# Designing a minibinder for an HMA domain-containing protein

Target, an HMA domain-containing protein: MKQIVTLENISCQNCVKHVTNHFQTLKGVSDVQIDLDTKVATVTTDHTYSAEDYQAALAKTIYKVVNVA

Starting binder: DILKIIRILLKAVDEEKGEELQEIVKEGADDLEDMARGSRRLRRLIRRLKRAAERGDERAMKRLLERIERVAKEES

This is the structural model for those sequences.
Amino acid sequence: MKQIVTLENISCQNCVKHVTNHFQTLKGVSDVQIDLDTKVATVTTDHTYSAEDYQAALAKTIYKVVNVA
Amino acid sequence: DILKIIRILLKAVDEEKGEELQEIVKEGADDLEDMARGSRRLRRLIRRLKRAAERGDERAMKRLLERIERVAKEES
């Protein structure tokens, strides 16, 4: 399944790399694709995570989760 | 908006300690370096910030971020 995660404070390609790595630490996540222009991550996963779960994966970062759909 | 990211990192230096701060600043400095591609002066300071973060030198991280903010304001 895919979850759509909207992010804040991502401004560059290094940000994309970092968020991708953090989200891939979540169990069941197989792919993360981030569009820097829209600041939207498309997460391919076999487990439904909440916005709080995604924010916890970014806890030691400046990146913010705005919404999960 | 490089100044927004610099200011977030300055706040983190005041609020966090140890390994958590070190990780925040390492990733943040990497982001700043990419954002500062148009300024050799900023990139030089940011690379020093990355090294300070790698060694866990919190005082150096704060001093370097303050200098980075000043230079970024001058160049904006």

All structures and binding effects here, however plausible, are computed predictions rather than measurements.

## Helix 2 and its neighbours

Q: After the binder substitutions Leu9 to Ile, Glu27 to Arg, Asp30 to Val and Met35 to Gln, does it attach better?

A: No, it is predicted to attach far less well, with no reliable placement on the target. In the starting design, Glu27 hydrogen-bonds to target His22, and Asp30 to target Asn14 and His18. Arginine reverses a charge and valine's side chain cannot hydrogen-bond, but any of the substitutions could be responsible.

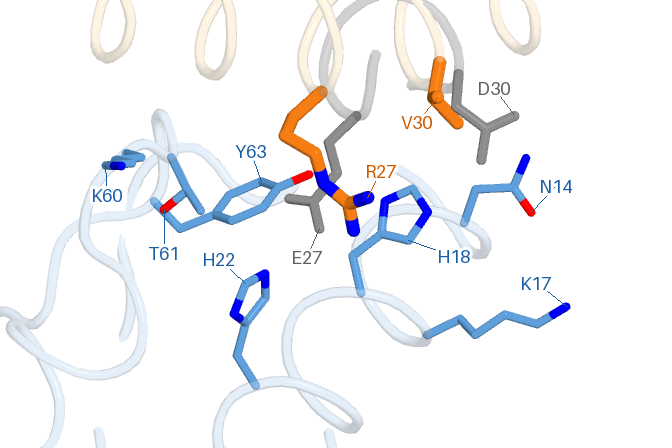
Glu27 to Arg and Asp30 to Val near target Asn14, His18 and His22, with old side chains gray, new ones orange and target residues blue. These views use one predicted model apiece and draw its polar contacts as dashes; the discussion ignores those that don't recur across predictions.

Q: Should Asp1 to Ser, Leu3 to Met and Asp34 to Glu go into affinity maturation?

A: They are optional; predicted binding is about the same, so the starting design remains the incumbent. Like Asp34, Glu34 touches target Cys12 and hydrogen-bonds to the backbone of target Gln13, and it also reaches the backbone of target Asn14. Ser1 just brushes target Ser11, and Met3 makes no lasting contact.

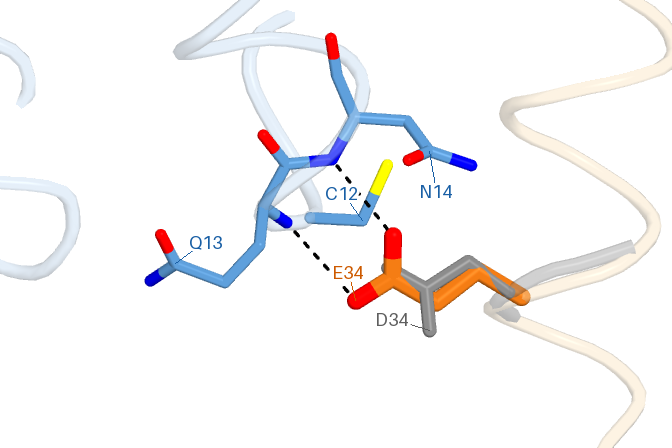
Asp34 to Glu beside target Cys12, Gln13 and Asn14.

Q: Is the Glu20 to Trp mutant affinity-enhancing, affinity-reducing or neutral?

A: Neutral in the prediction, and it is not kept. Glu20 rests against target Lys60, while tryptophan covers target Ala59 as well. Extra bulk at this spot apparently buys little.

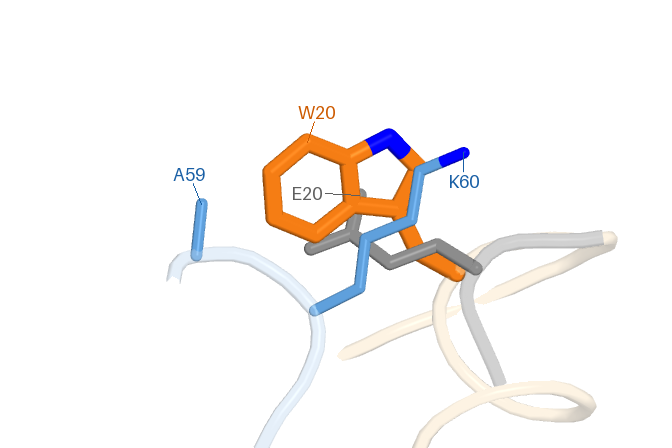
Glu20 to Trp beside target Ala59 and Lys60.

Q: With Lys4 to Arg, Asp30 to Glu, Asp31 to Asn and Lys50 to His, does binding drop?

A: Yes, predicted binding drops, and the mutant's position is uncertain. The incumbent's Asp31 sits against target Cys12 and Cys15 and hydrogen-bonds to target His18 and Tyr63. Asparagine would alter that bonding pattern, though its effect cannot be separated from the rest.

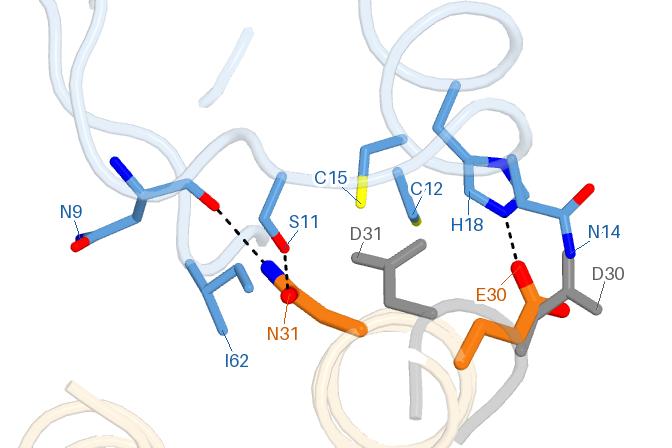
Asp31 to Asn and Asp30 to Glu near target Cys12, Asn14, Cys15 and His18.

Q: Does the binder attach better after Lys4 to Ser, Glu27 to Gln and Met35 to Tyr?

A: No, it is expected to attach less well, and no dependable complex emerges. Gln27 removes the charge beside target His18 and His22, while Tyr35 puts a rigid ring where flexible methionine meets target Ser11. Either might matter, as might shortening Lys4, which grazes target Glu8 and Asn9.

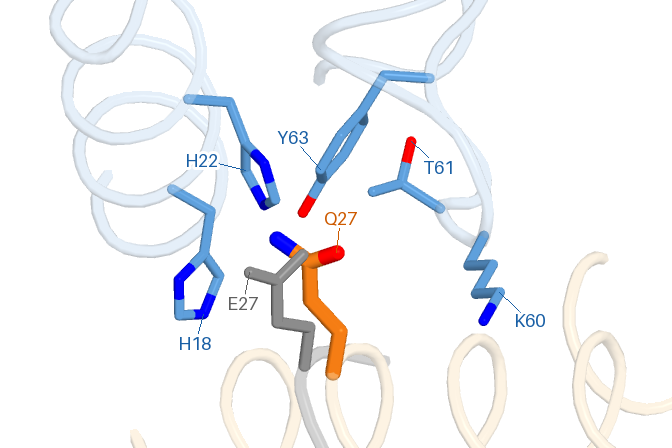
Glu27 to Gln near target His18 and His22.

Q: Do Leu3 to Met, Gly28 to Ala, Asp30 to Glu and Asp34 to Glu belong in affinity maturation?

A: Yes; they boost predicted binding, and this mutant becomes the incumbent. Ala28 packs against target Ile62 where glycine had no steady contact, and alanine also favors a helix. Glu30 keeps hydrogen bonds to target Asn14 and His18, while Glu34 adds bonding to target Asn14. Met3 and Glu34 appeared in a neutral mutant earlier, which suggests a role for position 28 or 30 without proving it.

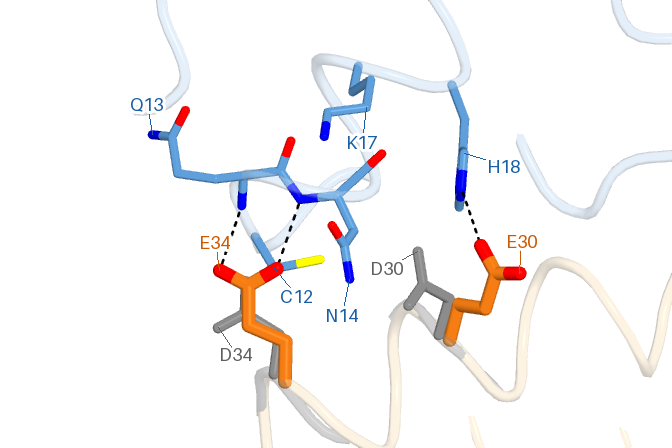
Asp34 to Glu and Asp30 to Glu beside target Cys12, Gln13, Asn14 and His18.

Q: How would you classify the Asp31 to Ala mutant: enhancing, reducing or neutral?

A: Affinity-enhancing in the model, and it takes over as the incumbent. Aspartate's hydrogen bonds to target His18 and Tyr63 vanish, and alanine only lightly touches those residues and target Cys12, Asn14 and Cys15. Burying a carboxylate means stripping away its water, and here that cost may exceed what the hydrogen bonds repay.

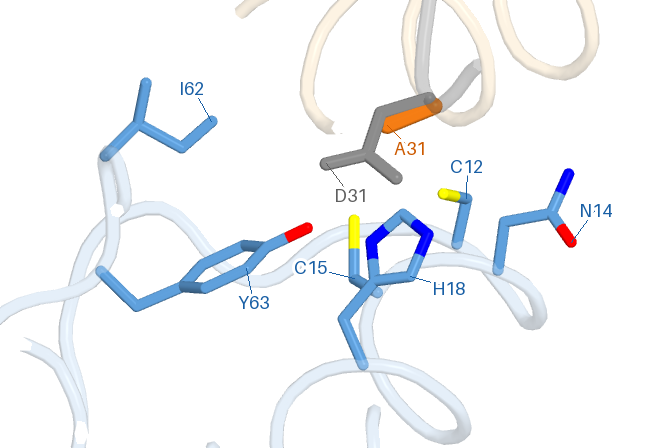
Asp31 to Ala among target Cys12, Cys15, His18 and Tyr63.

## Helix 1 and the acidic side chains of helix 2

Q: Does binding fall with Asp1 to Glu, Ile5 to Arg, Glu20 to Ala and Glu23 to Ala?

A: Yes, the prediction falls steeply, leaving no credible binding position. Ile5 packs against target Asn9 and Ile62, and a charged arginine is a poor match for the latter's nonpolar side chain. The alanines also remove the acids near target Lys60, so the cause may be shared.

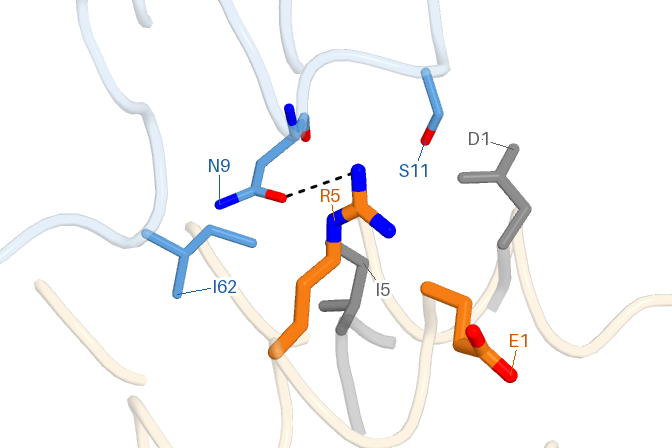
Ile5 to Arg and Asp1 to Glu near target Asn9, Ser11 and Ile62.

Q: Is attachment better after Lys4 to His, Ile8 to Leu, Glu20 to Arg and Glu34 to Tyr?

A: No, modelled attachment is much poorer, and the mutant cannot be placed reliably. The incumbent's Lys4 forms a salt bridge with target Glu8, which the shorter, mostly uncharged histidine would struggle to keep. Tyr34 removes the carboxylate bonded to target Gln13 and Asn14, and Arg20 brings positive charge toward target Lys60. All are plausible liabilities.

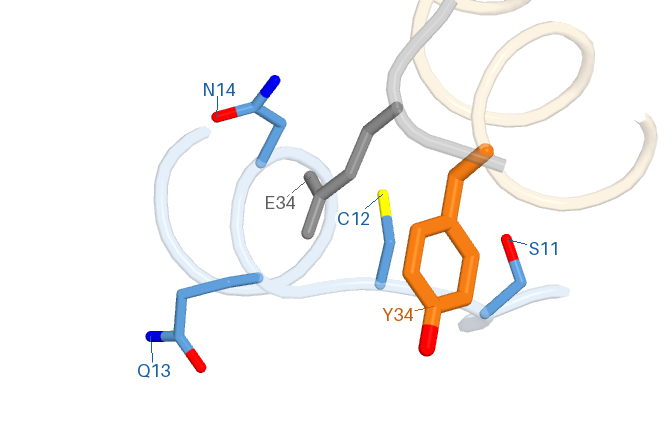
Glu34 to Tyr near target Cys12, Gln13 and Asn14.

Q: Should affinity maturation take up Asp1 to Ser, Glu30 to Asp and Gly38 to Arg?

A: No; they severely undermine predicted binding, and no trustworthy complex forms. Aspartate has less reach than Glu30, yet it bonded to target Asn14 and His18 in the starting design. Ser1 was tolerated before, and Gly38 has no steady target contact. The contacts leave this loss unexplained.

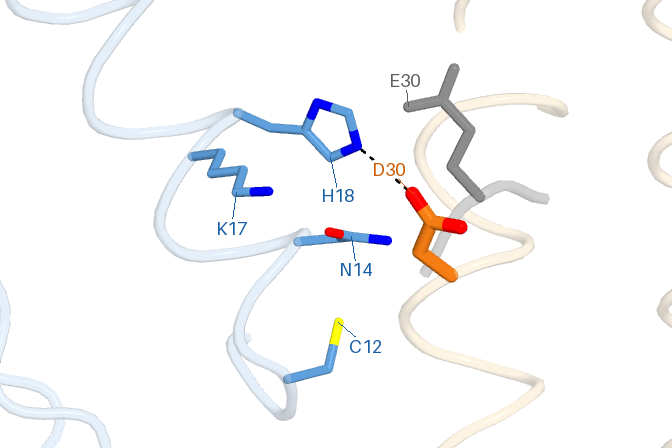
Glu30 to Asp near target Asn14, Lys17 and His18.

Q: Which class fits the mutant with Leu9 to Pro, Glu20 to Gly and Glu27 to Asp?

A: Strongly affinity-reducing, by prediction, with its placement unresolved. Proline in helix 1 and glycine in helix 2 could each destabilize the scaffold. Asp27 keeps the charge but may be too short to reach target His22.

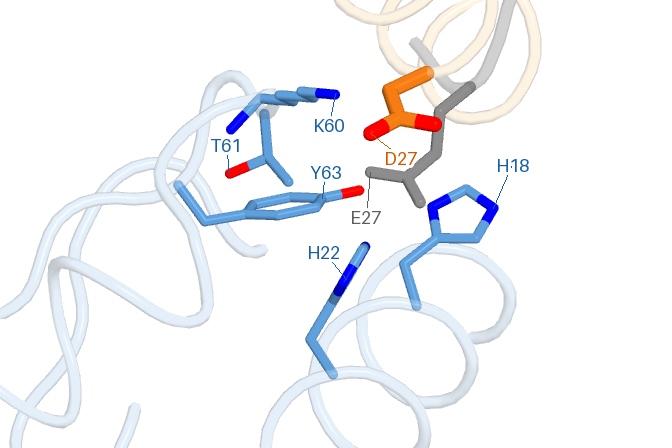
Glu27 to Asp, overlaid on the earlier design's pose, near target His18 and His22.

## The region facing the target's cysteines

Q: Does binding drop with Ile5 to Val, Leu9 to Ile, Ala31 to Met and Glu34 to Thr?

A: Yes, computed binding drops sharply, with no convincing fit to the target. Methionine may crowd the space Ala31 occupies near target Cys12 and Cys15. Thr34 gives up glutamate's reach and charge, and Val5 offers less surface to target Ile62. None is tested alone.

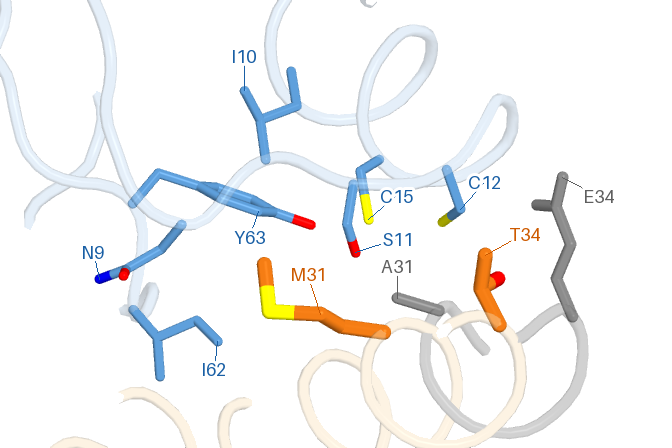
Ala31 to Met and Glu34 to Thr near target Ser11, Cys12, Cys15 and Tyr63.

Q: Does the mutant with Glu27 to Tyr, Ala28 to Thr and Ala31 to Met attach better?

A: No, it is predicted to attach much less well and finds no settled position. Every side chain here grows, along a stretch facing target His18, Ile62 and Cys15. Crowding is a reasonable inference, although losing Glu27's hydrogen bond to target His22 could also count.

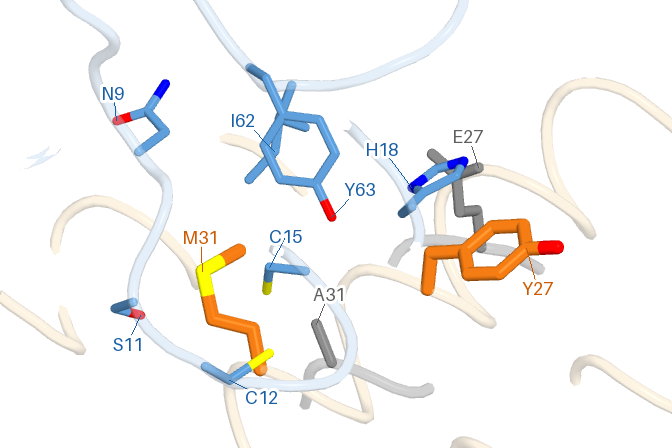
Ala31 to Met and Glu27 to Tyr near target Cys12, Cys15, His18 and Tyr63.

## The loops and the length of helix 2

Q: Should Glu16 to Lys, Lys26 to Ile and Gly38 to His go into affinity maturation?

A: Yes; modelled binding improves, and this mutant is the new incumbent. None of these positions touches the target steadily, before or after, so their contacts do not explain the gain. Positions 16 and 38 lie in loops and 26 in helix 2, where they might influence the binder's own shape.

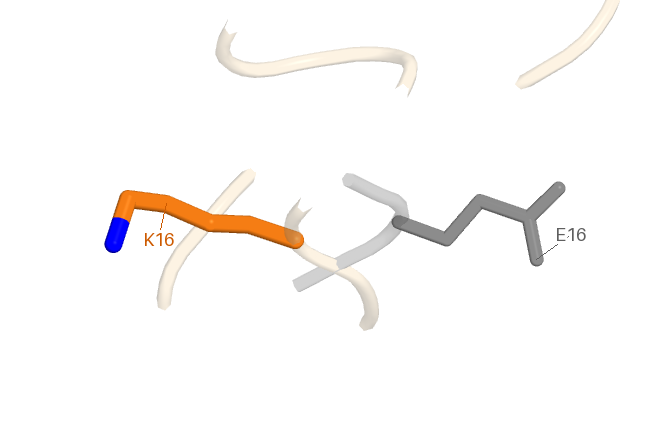
Glu16 to Lys, with no target residue close enough to be drawn.

Q: Is Met35 to Gln enhancing, reducing or neutral for affinity?

A: Affinity-reducing by a wide predicted margin, with no reliable complex. The incumbent's Met35 packs against target Cys12. Glutamine is similar in size but polar, so this lone substitution suggests that the spot needs nonpolar packing. It may also have contributed to the first mutant's loss.

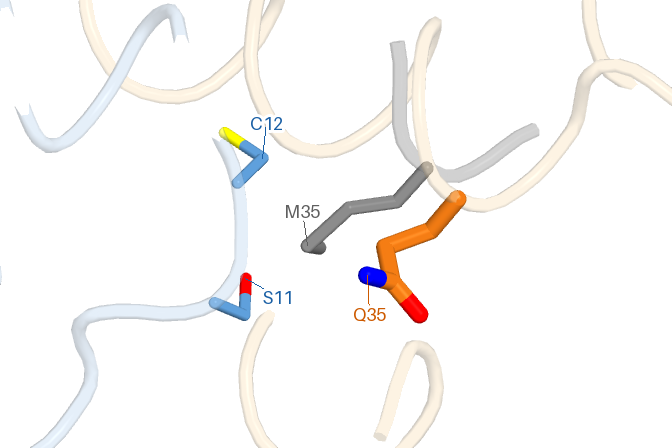
Met35 to Gln beside target Ser11 and Cys12.

Q: Does binding decline with Glu27 to Asp, Glu30 to Thr, Ala31 to Ser and Glu34 to Gln?

A: Yes, a large decline is predicted, and the mutant's placement is doubtful. The incumbent's Glu30 now forms a salt bridge with target Lys17, which threonine cannot make. The other glutamates lose length or charge, and Ser31 adds a polar group near the target's cysteines. Their separate effects are unknown.

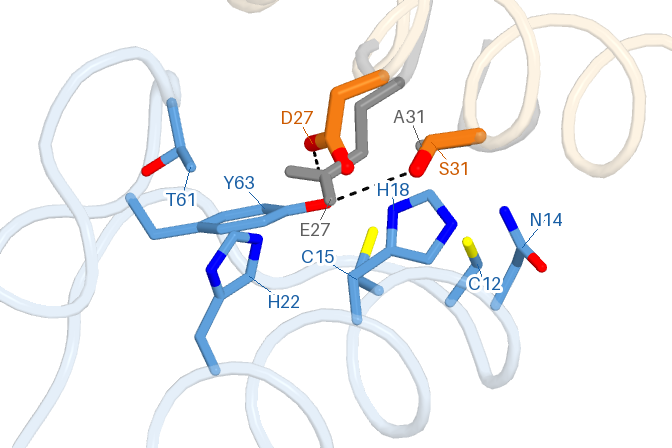
Glu27 to Asp and Ala31 to Ser near target Cys15, His18, His22 and Tyr63.

Q: After Lys4 to Arg, Ala31 to Asp, Glu66 to Arg and Glu69 to Arg, does the binder attach better?

A: No, it attaches less well in the prediction. Arg4 preserves lysine's bonds to target Glu8 and Asn9, and the helix 4 arginines make no steady target contact. Asp31 regains its hydrogen bonds to target His18 and Tyr63. Elsewhere, Glu30 gains packing against target His18 and Met35 against target Ser11, while Ile5 loses target Asn9. The result fits the earlier preference for Ala31, though the arginines may contribute.

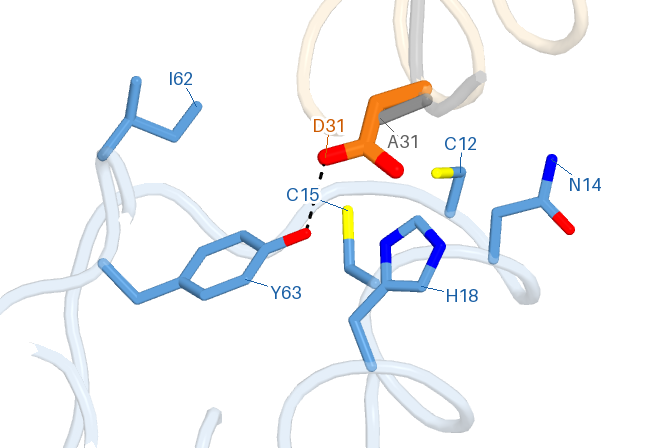
Ala31 to Asp among target Cys12, Cys15, His18 and Tyr63.

Q: Do Glu20 to Pro, Ile24 to Phe, Glu27 to Thr and Glu34 to Gln merit a place in affinity maturation?

A: No; expected binding suffers greatly, and no credible arrangement emerges. Proline may distort helix 2, and phenylalanine may be too bulky where Ile24 meets target Lys60. Thr27 and Gln34 also remove carboxylates that bond to target His22 and the target's Gln13–Asn14 backbone, so no single cause stands out.

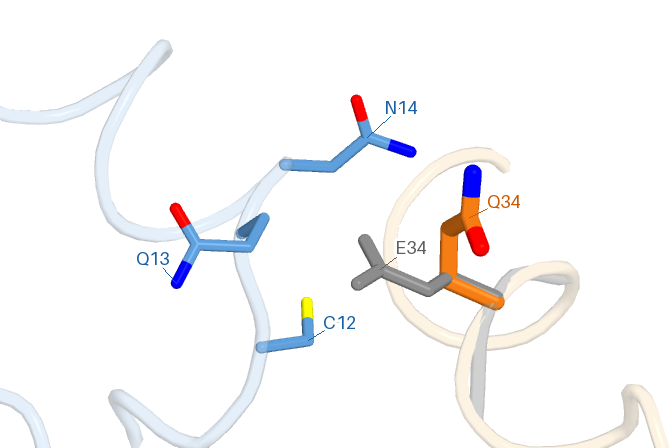
Glu34 to Gln, overlaid on the earlier design's pose, near target Cys12, Gln13 and Asn14.

## The whole interface

The best design carries Leu3 to Met, Glu16 to Lys, Lys26 to Ile, Gly28 to Ala, Asp30 to Glu, Asp31 to Ala, Asp34 to Glu and Gly38 to His. It is predicted to bind far better than the starting design, with a confidently modelled interface.

Its sequence: DIMKIIRILLKAVDEKKGEELQEIVIEAAEALEEMARHSRRLRRLIRRLKRAAERGDERAMKRLLERIERVAKEES

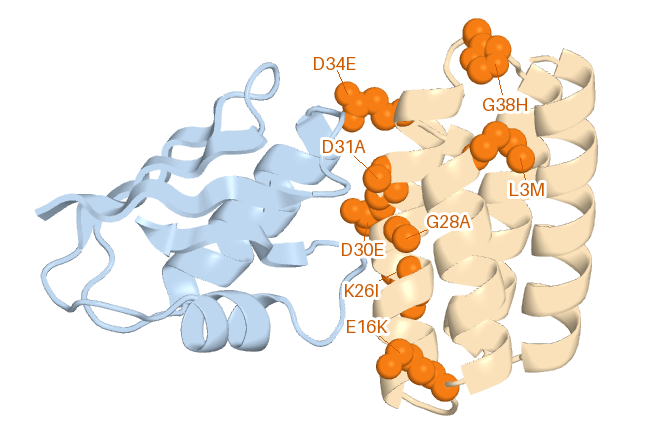
The final complex, with the target pale blue, the binder pale orange and the side chains that differ from the start as orange spheres.

The predictions favor a binder whose helix 2 presents a row of glutamates: Glu23 to target Lys60, Glu27 to target His18 and His22, Glu30 to target Asn14, Lys17 and His18, and Glu34 to the backbone of target Gln13 and Asn14. Among them sit nonpolar side chains: Ile24 against target Lys60, small Ala28 against target Ile62, small Ala31 near the target's cysteines, and Met35 against target Cys12. Helix 1 adds Ile5 and Ile8 against target Ile62, and a positive charge at position 4 for target Glu8.

The clearest preferences, each from a lone substitution, are alanine over aspartate at binder position 31 and methionine over glutamine at 35. On the weaker evidence of combined substitutions, the predictions also argue against bulk at 28 and 31, shortening or neutralizing the glutamates at 27, 30 and 34, charge at 5, and proline within the helices.